Interviewer: The target is a HAD family hydrolase from Pseudomonadota, with this sequence: MTRLPAATLAQLEAAGVEAGRPLLISDADEVLFRFVETFVDHIEERGYSFDWSSFRLTGNVRRTSDGAVLDQPQVFALLQHFFAERAEDIPPVPGAAEALARLARAGVQIVVLTNIPVAQRDARRAALARNRMPYPVVVNTGDKGPAAAWLASRAGGPAVFIDDGPNNHASVKQAAPGIACLHFVATERLARLVEKPPEADGRPEDWPTLEREIAASLGLTCGGT

The starting design is a 90-residue minibinder: SLLEKLDLDPDNKENALDFYADRFDDLFEEADKHPENKELQDKILEKLEMIAFGYNFFKSEYKTDEELDEIIKNAKKDMKEVIKLIEKLQ

Computed backbone of the complex, before any changes:
């Protein structure tokens, strides 16, 4: 999916990216929010179990009553139910809000670029605001490369993209090779299950390291070392 | 009709994911052409966004031919349903 729908373009324009300021394009789930752990807690309350053996949901969800591994439609139904009930309540990743606030004070403009059901846009925006991350939210459909390229083109300068999904790093590098791409997976046990994609320029392990790499990639001067 | 104009059958399985990515782009463009019935347009776009979300989610995770077959089957079924709804805009 390489063409931007009209609704996506409207959100991108509403994000208010200014020319001449450094840009951070941030994923939400598994970067700013503890998505997978919260999803697992949600389904375990409902008679399912999760196998922490690979970086995926499909094939890792079992119904405890009969041991059946759920297929794609069944996993998707659980995802839809989870987003409907929990989208506003997903706990933040420790240190994320503080790091973003420091970057914003240093002049970085921050846009949250997230693939969630569109019906959950307002819930995601509210969750960010409640957790002191009051940055514009773009709900994207499909690969993130086209939207990231659009945002970076508007900024006209250094840009960083952070995401847990290997496919999104490939997409962004294809669409805008000049964006610095940092692979970040907030949940340590998941991070061990996925390799850094070749398109990512780095793989910081925690928010303090991620913040320093963002600042370096954007050419920011680090005060007081 | 839109259903007659859009081929939902890829030539081969190895190109199926790129094929359906293009079909999603085509359906978004077609739905965006009809702002005169905003309420129905918004419902169709919401449904299209949901099925595209599911498609791209499973596309990012699949590992087996059986899982790919399931993605293809569901994409075709869901797109047929959306095409019928878009035809009501016309």
């Amino acid at each position: 999916m390489t063409r931007l729908p009209a609704a996506t373009l409207a959100q991108l324009e509403a994000a208010g990216v200014e020319a001449g300021r450094p840009l951070l394009i941030s994923d939400a789930d598994e970067v700013l929010f503890r998505f997978v752990e919260t999803f697992v807690d949600h389904i375990e309350e409902r008679g399912y179990s999760f196998d922490w053996s690979s970086f995926r949901l499909t094939g890792n969800v079992r119904r405890t009553s009969d041991g059946a591994v759920l297929d794609q439609p069944q996993v998707f139904a659980l995802l839809q139910h989870f987003f409907a009930e929990r989208a506003e309540d997903i706990p933040p990743v420790p240190g994320a809000a503080e790091a973003l606030a420091r970057l914003a004070r240093a002049g970085v403009q921050i846009v949250v670029l997230t693939n969630i059901p569109v019906a959950q846009r307002d819930a995601r925006r509210a969750a960010l605001a409640r957790n002191r991350m009051p940055y514009p939210v773009v709900v994207n459909t499909g690969d993130k490369g086209p939207a990231a390229a659009w945002l970076a083109s508007r900024a006209g300068g250094p840009a960083v993209f952070i995401d847990d999904g290997p496919n999104n790093h490939a997409s962004v590098k294809q669409a805008a090779p000049g964006i610095a791409c940092l692979h970040f997976v907030a949940t340590e046990r998941l991070a061990r299950l996925v390799e850094k994609p070749p398109e990512a320029d780095g793989r910081p392990e925690d928010w303090p390291t991620l913040e320093r790499e963002i600042a370096a990639s954007l050419g920011l001067t680090c005060g007081g070392t | 009709s839109l259903l007659e104009k859009l081929d939902l059958d890829p030539d081969n399985k190895e190109n199926a994911l790129d094929f359906y990515a293009d079909r999603f782009d085509d359906l978004f463009e077609e739905a965006d052409k009809h702002p005169e019935n905003k309420e129905l347009q918004d419902k169709i776009l919401e449904k299209l966004e949901m099925i595209a979300f599911g498609y791209n989610f499973f596309k990012s995770e699949y590992k087996t031919d059986e899982e790919l077959d399931e993605i293809i089957k569901n994409a075709k079924k869901d797109m047929k349903e959306v095409i019928k709804l878009i035809e009501k805009l016309q």

How does it sit on the target?

Designer: Binder helix 1 lies against the start of the target chain, around M1 and R3. Helix 2 runs across target F76, P117 and L57, and helix 3 reaches target R56 and Q72. All structures and binding effects here are model predictions, so experiments might disagree.

Interviewer: The first step is binder mutation D26H. Is it better, worse or the same as the reference, our best design so far?

Designer: Far worse, by prediction. On helix 1, D26 forms a salt bridge with target R3, while the mostly uncharged histidine finds no lasting partner. Binder A21, D22 and D32 also lose contacts, suggesting that the charge pair helps seat the helix.

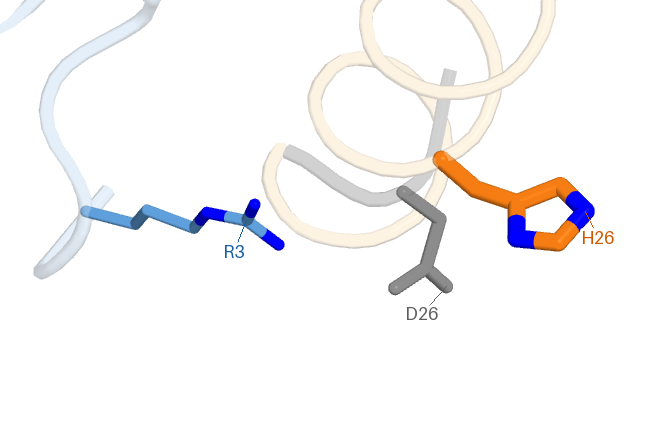
D26H beside target R3, with the old side chain gray, the new one orange and target residues blue. Throughout, dashed lines are the polar contacts of just the one model drawn; the description keeps to bonds found in a majority of the models.

Interviewer: Does E46D with N74H reduce the binder's hold?

Designer: Yes, the predicted hold is much reduced. Position 46 on helix 2 has no steady target contact before or after, and position 74 on helix 3 only grazes target P73. Helix 1 loses contacts with target M1 and A6, but nothing at the mutated sites explains why.

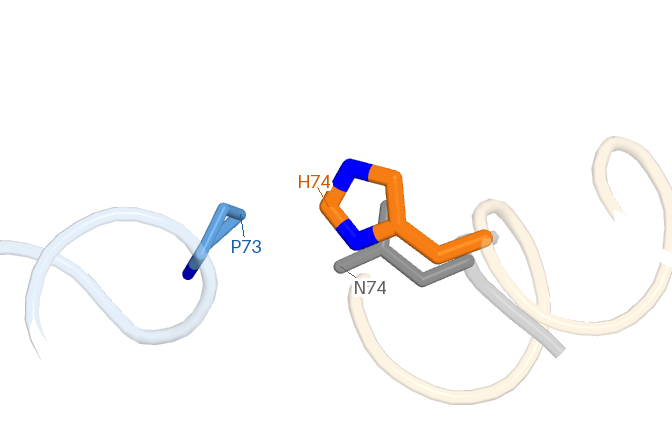
N74H beside target P73.

Interviewer: Does N56Y improve binding?

Designer: Yes, predicted binding improves, and this becomes the reference. On helix 2, N56 rests against target G142 alone. Tyrosine also reaches target M1 and D143 and hydrogen bonds to the M1 backbone, probably because its long ring and hydroxyl can span the gap. Binder D25 gains a hydrogen bond to target T2, although binder A21 and D22 lose contacts.

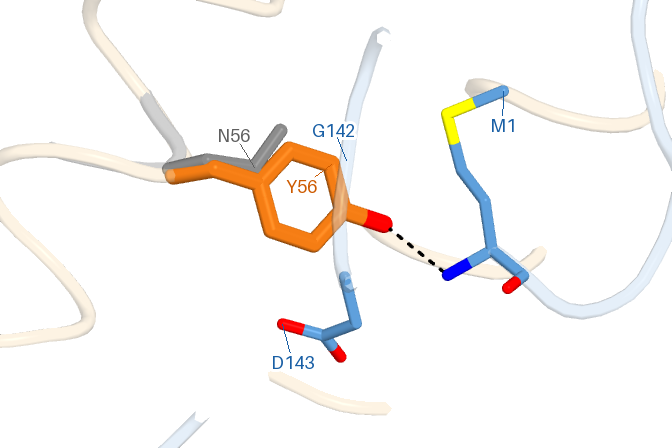
N56Y among target M1, G142 and D143.

Interviewer: Is the K63E variant going to bind worse?

Designer: No, it is expected to bind about equally, so the reference stays. This binder loop lysine lies close to the positive target R56. Glutamate turns that pairing into a salt bridge, yet the better charge match brings no clear gain.

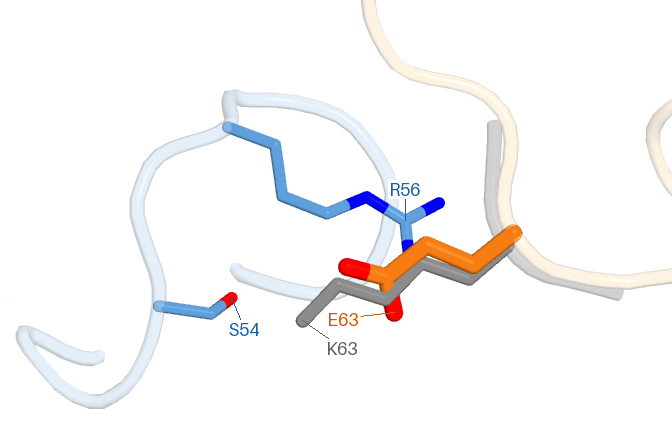
K63E near target S54 and R56.

Interviewer: Where does E70R land relative to the reference?

Designer: On par in the predictions, and it is not kept. On helix 3, E70 touches target Q72 and P73 and sits near the similarly charged D71. Arginine removes that like-charge pairing but keeps only the Q72 contact.

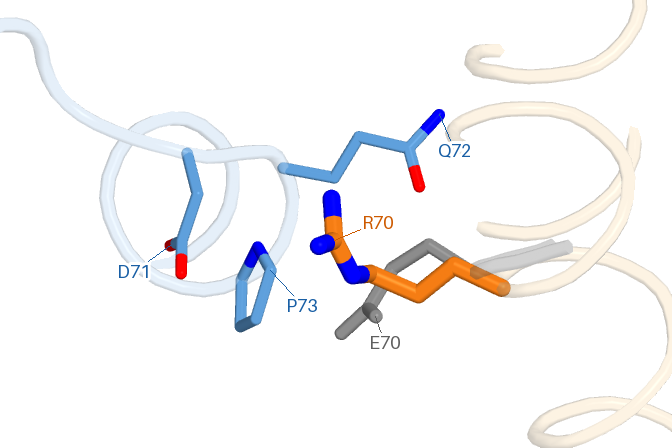
E70R with target D71, Q72 and P73.

Interviewer: How would you describe the impact of E49L with F58T?

Designer: Strongly negative, the predictions say. In the reference, these helix 2 residues both meet the target, E49 at V118 and F58 at Q72 and F76. The variant cannot be placed reliably, so its contacts are unknown. Losing the large aromatic ring may matter, but the two effects cannot be separated.

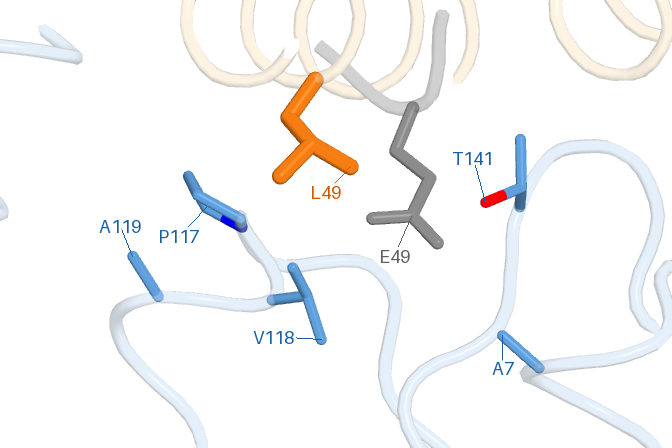
E49L with target P117, V118 and T141.

Interviewer: Is E29R with F58W better, worse or the same?

Designer: Far worse, as modelled. Arginine at binder 29 gives up the salt bridge to target R3, and tryptophan at 58 loses the packing against target Q72 and F76. The binder shifts, and its D25 loses hydrogen bonds to target T2. Charge reversal, extra bulk or both could be responsible.

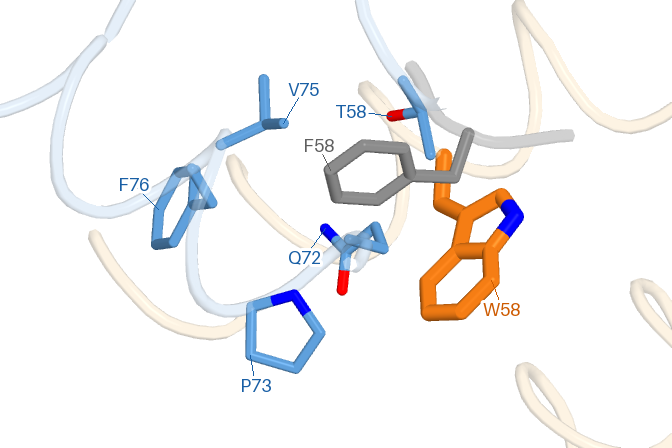
F58W with target Q72, V75 and F76.

Interviewer: Do E61K and E70G together loosen the hold?

Designer: Yes, the computed hold is far weaker. E61 on helix 2 hydrogen bonds to the target stretch from R56 to T58. Lysine, whose side chain cannot accept hydrogen bonds, merely leans on R56, bringing positive charges together. Glycine at binder 70 hardly reaches target Q72 and may destabilize helix 3, so either mutation could contribute.

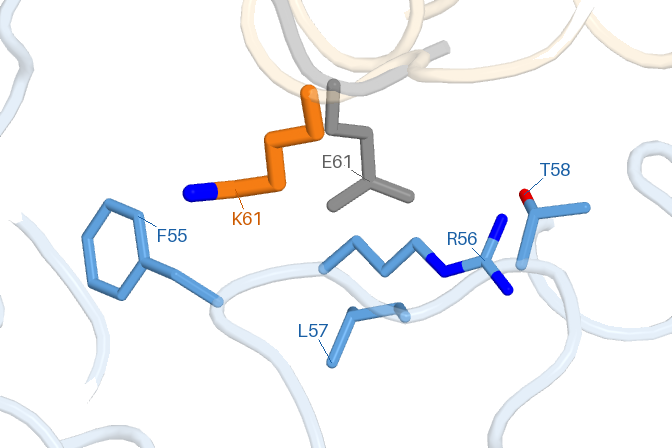
E61K beside target F55, R56, L57 and T58.

Interviewer: Does F28Y with S60G improve binding?

Designer: No, it makes predicted binding much worse. F28 on helix 1 nestles against target M1, P5 and T141, whereas tyrosine retains only P5. Binder position 60 just brushes target N167 either way. The added hydroxyl may fit poorly, or glycine may loosen helix 2.

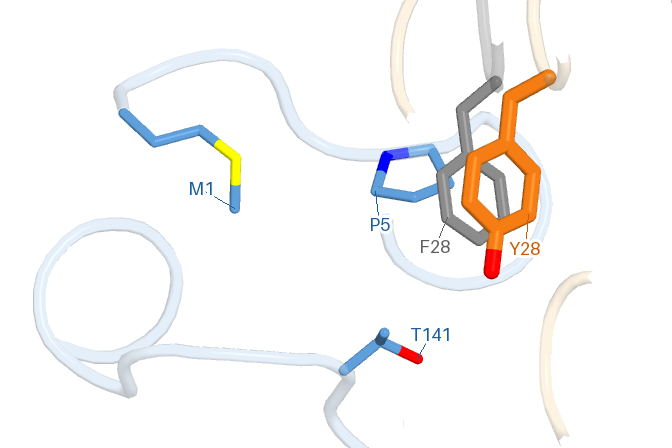
F28Y with target M1, P5 and T141.

Interviewer: Will F28R with E49P bind worse?

Designer: Yes, far worse by prediction. Arginine at binder 28 loses target M1 and T141 and scarcely meets P5. Proline at 49 still touches target V118, but prolines tend to disrupt helices. Both are plausible causes, and new contacts from binder D18, D22 and Y56 do not compensate.

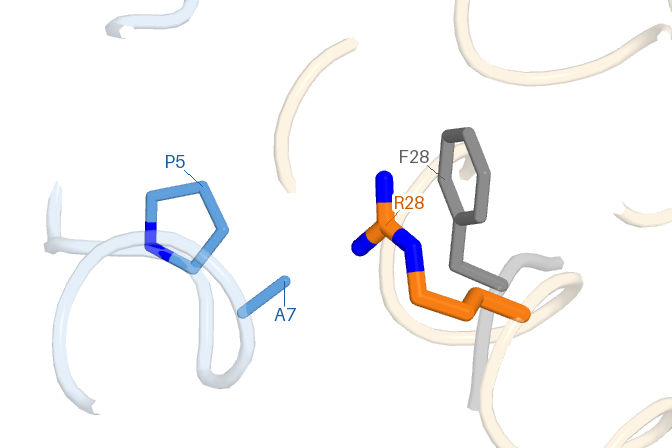
F28R near target P5 and A7, with the old binder laid onto the new pose.

Interviewer: Where does K63R land?

Designer: Level with the reference, as computed, so it is not adopted. Like lysine, the loop arginine rests against target R56 despite their shared positive charge.

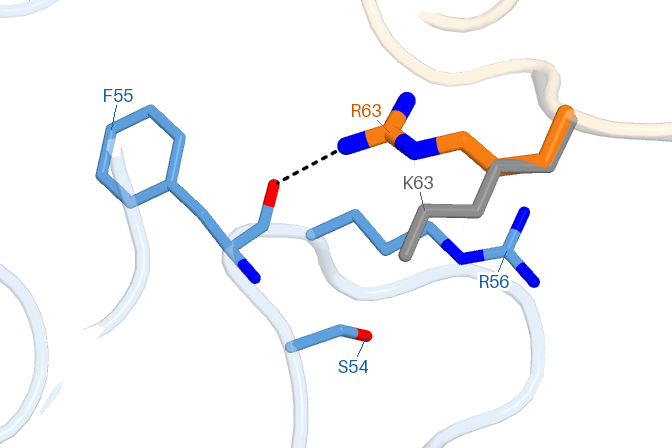
K63R beside target S54, F55 and R56.

Interviewer: What is the impact of K63Y with I71Y?

Designer: Negative, according to the predictions. Tyrosine at binder 63 loses target R56, while position 71 on helix 3 goes from grazing target Q72 to a backbone hydrogen bond with it. The binder shifts, perhaps to accommodate the new rings, and its D25 loses hydrogen bonds to target T2.

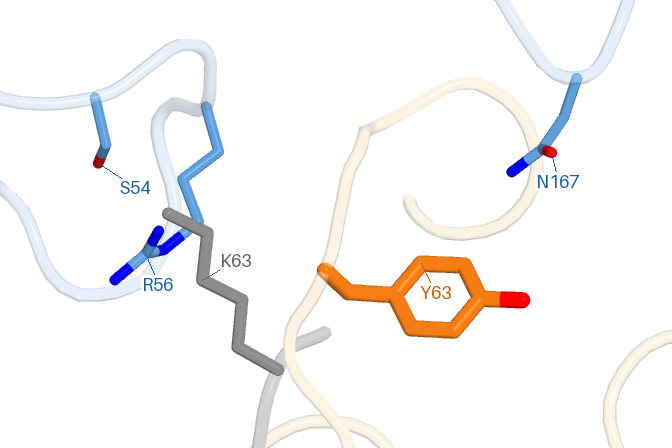
K63Y with target S54, R56 and N167.

Interviewer: Is E49Q with K63E better, worse or the same?

Designer: Better in the predictions, and both mutations join N56Y in the reference. Binder E49 only touches target V118. Glutamine hydrogen bonds to the backbone of target I116 and V118 and to T141, and packs against P117, V118 and T141. Binder E63 forms its salt bridge with target R56, while binder K59 loses one with target D143. Since K63E alone is neutral, E49Q probably supplies the gain: its amide can both donate and accept hydrogen bonds, whereas a carboxylate only accepts.

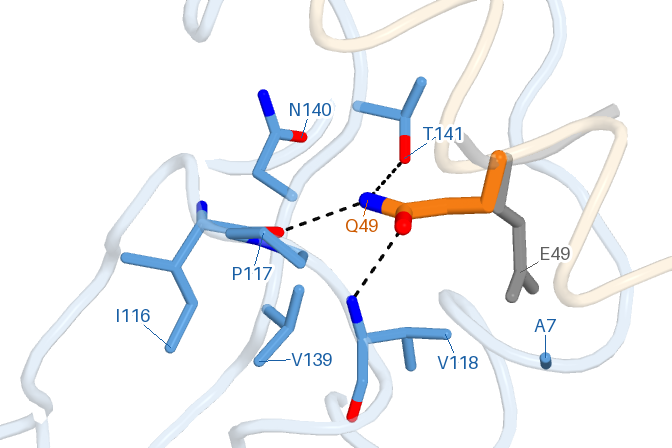
E49Q among target I116, P117, V118 and T141.

Interviewer: Does E61W reduce the hold?

Designer: No, the predicted hold is about the same, and the reference keeps E61. Tryptophan abandons the hydrogen bonds to target R56, L57 and T58 and lies against target F55, G165 and P166 instead. That new packing may offset the lost polar contacts.

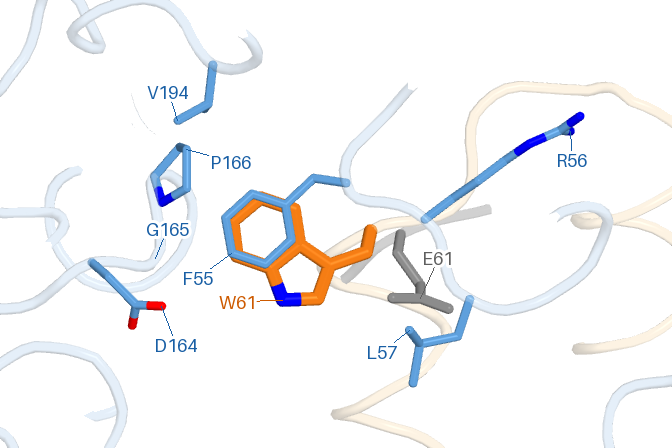
E61W with target F55, R56, L57, G165 and P166.

Interviewer: Does Q49Y with E67S improve binding?

Designer: No, modelled binding is far worse. Tyrosine at binder 49 loses the glutamine's hydrogen bonds and touches only target V118. On helix 3, the short serine gives up E67's salt bridge to target R56 and its contacts with T58 and Q72. Two polar attachments go at once, so neither takes the blame alone.

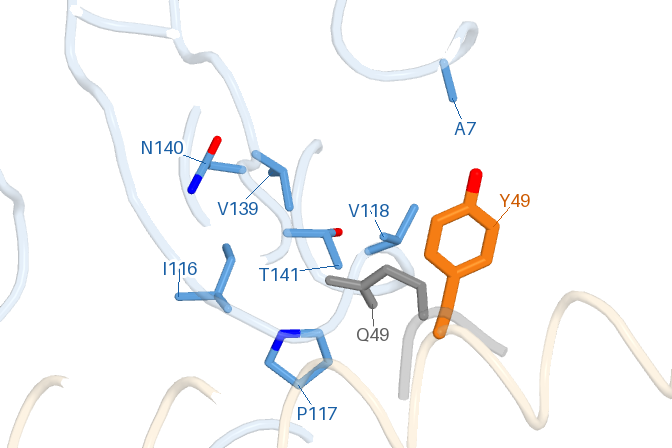
Q49Y with target I116, P117, V118 and T141.

Interviewer: Is Q49Y with Y56S going to bind worse?

Designer: Yes, it is expected to bind far worse. Binder Y49 again lacks the hydrogen bonds, this time touching only target P117. Serine at binder 56 bonds to the backbone of target G142 but no longer reaches M1. The binder shifts and its D25 loses target M1 and T2, possibly through either mutation.

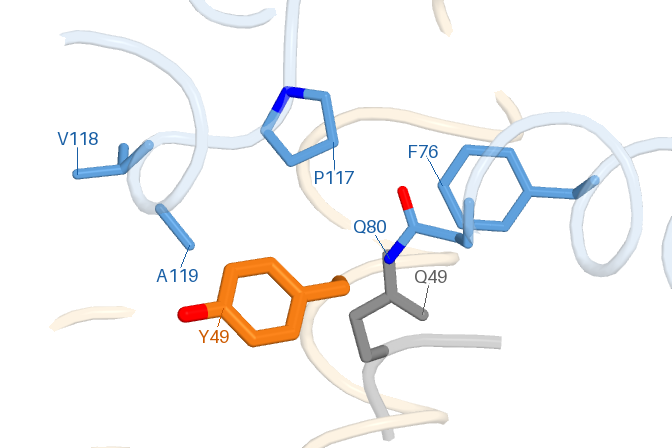
Q49Y near target P117, V118 and A119, with the old binder laid onto the new pose.

Interviewer: Where does Q49D with F58N land relative to the reference?

Designer: Far below it, by prediction. The binder adopts a different pose. Its residue 49 leaves the target's I116 to V118 stretch for T58 and Q72, while its residue 58 leaves target Q72, V75 and F76 for T141. These smaller polar side chains probably cannot sustain the original arrangement.

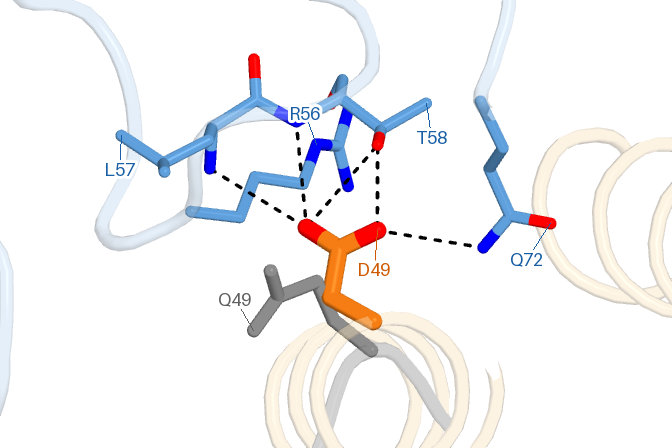
Q49D near target R56, L57, T58 and Q72, with the old binder laid onto the new pose.

Interviewer: Which design comes out best overall?

Designer: The one carrying E49Q, N56Y and K63E. It is predicted to bind far better than the start, with a confidently modelled interface.

Its sequence is: SLLEKLDLDPDNKENALDFYADRFDDLFEEADKHPENKELQDKILEKLQMIAFGYYFFKSEYETDEELDEIIKNAKKDMKEVIKLIEKLQ

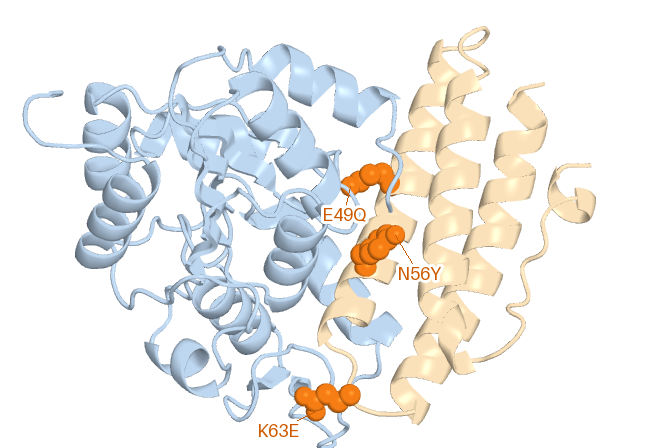
The final complex, with the target pale blue, the binder pale orange and side chains that differ from the start as orange spheres.

Interviewer: What does this target want from a binder?

Designer: The predictions favor an acidic face on helix 1, with binder D25, D26 and E29 around target R3, and F28 against target M1 and P5. On helix 2, they favor glutamine at 49 to bond with the target backbone and tyrosine at 56 to reach target M1. Binder M50, F53, F57 and F58 cover the hydrophobic surface around target F76 and L79, though the first three are never varied. Binder E61, E63 and E67 gather around target R56, with some freedom: 61 tolerates tryptophan, and 63 either charge.

The predictions argue against histidine at binder 26. They also disfavor variants that replace F28 or F58, trade Q49 for tyrosine or aspartate, or put glycine or proline into a helix, although those warnings all come from paired mutations.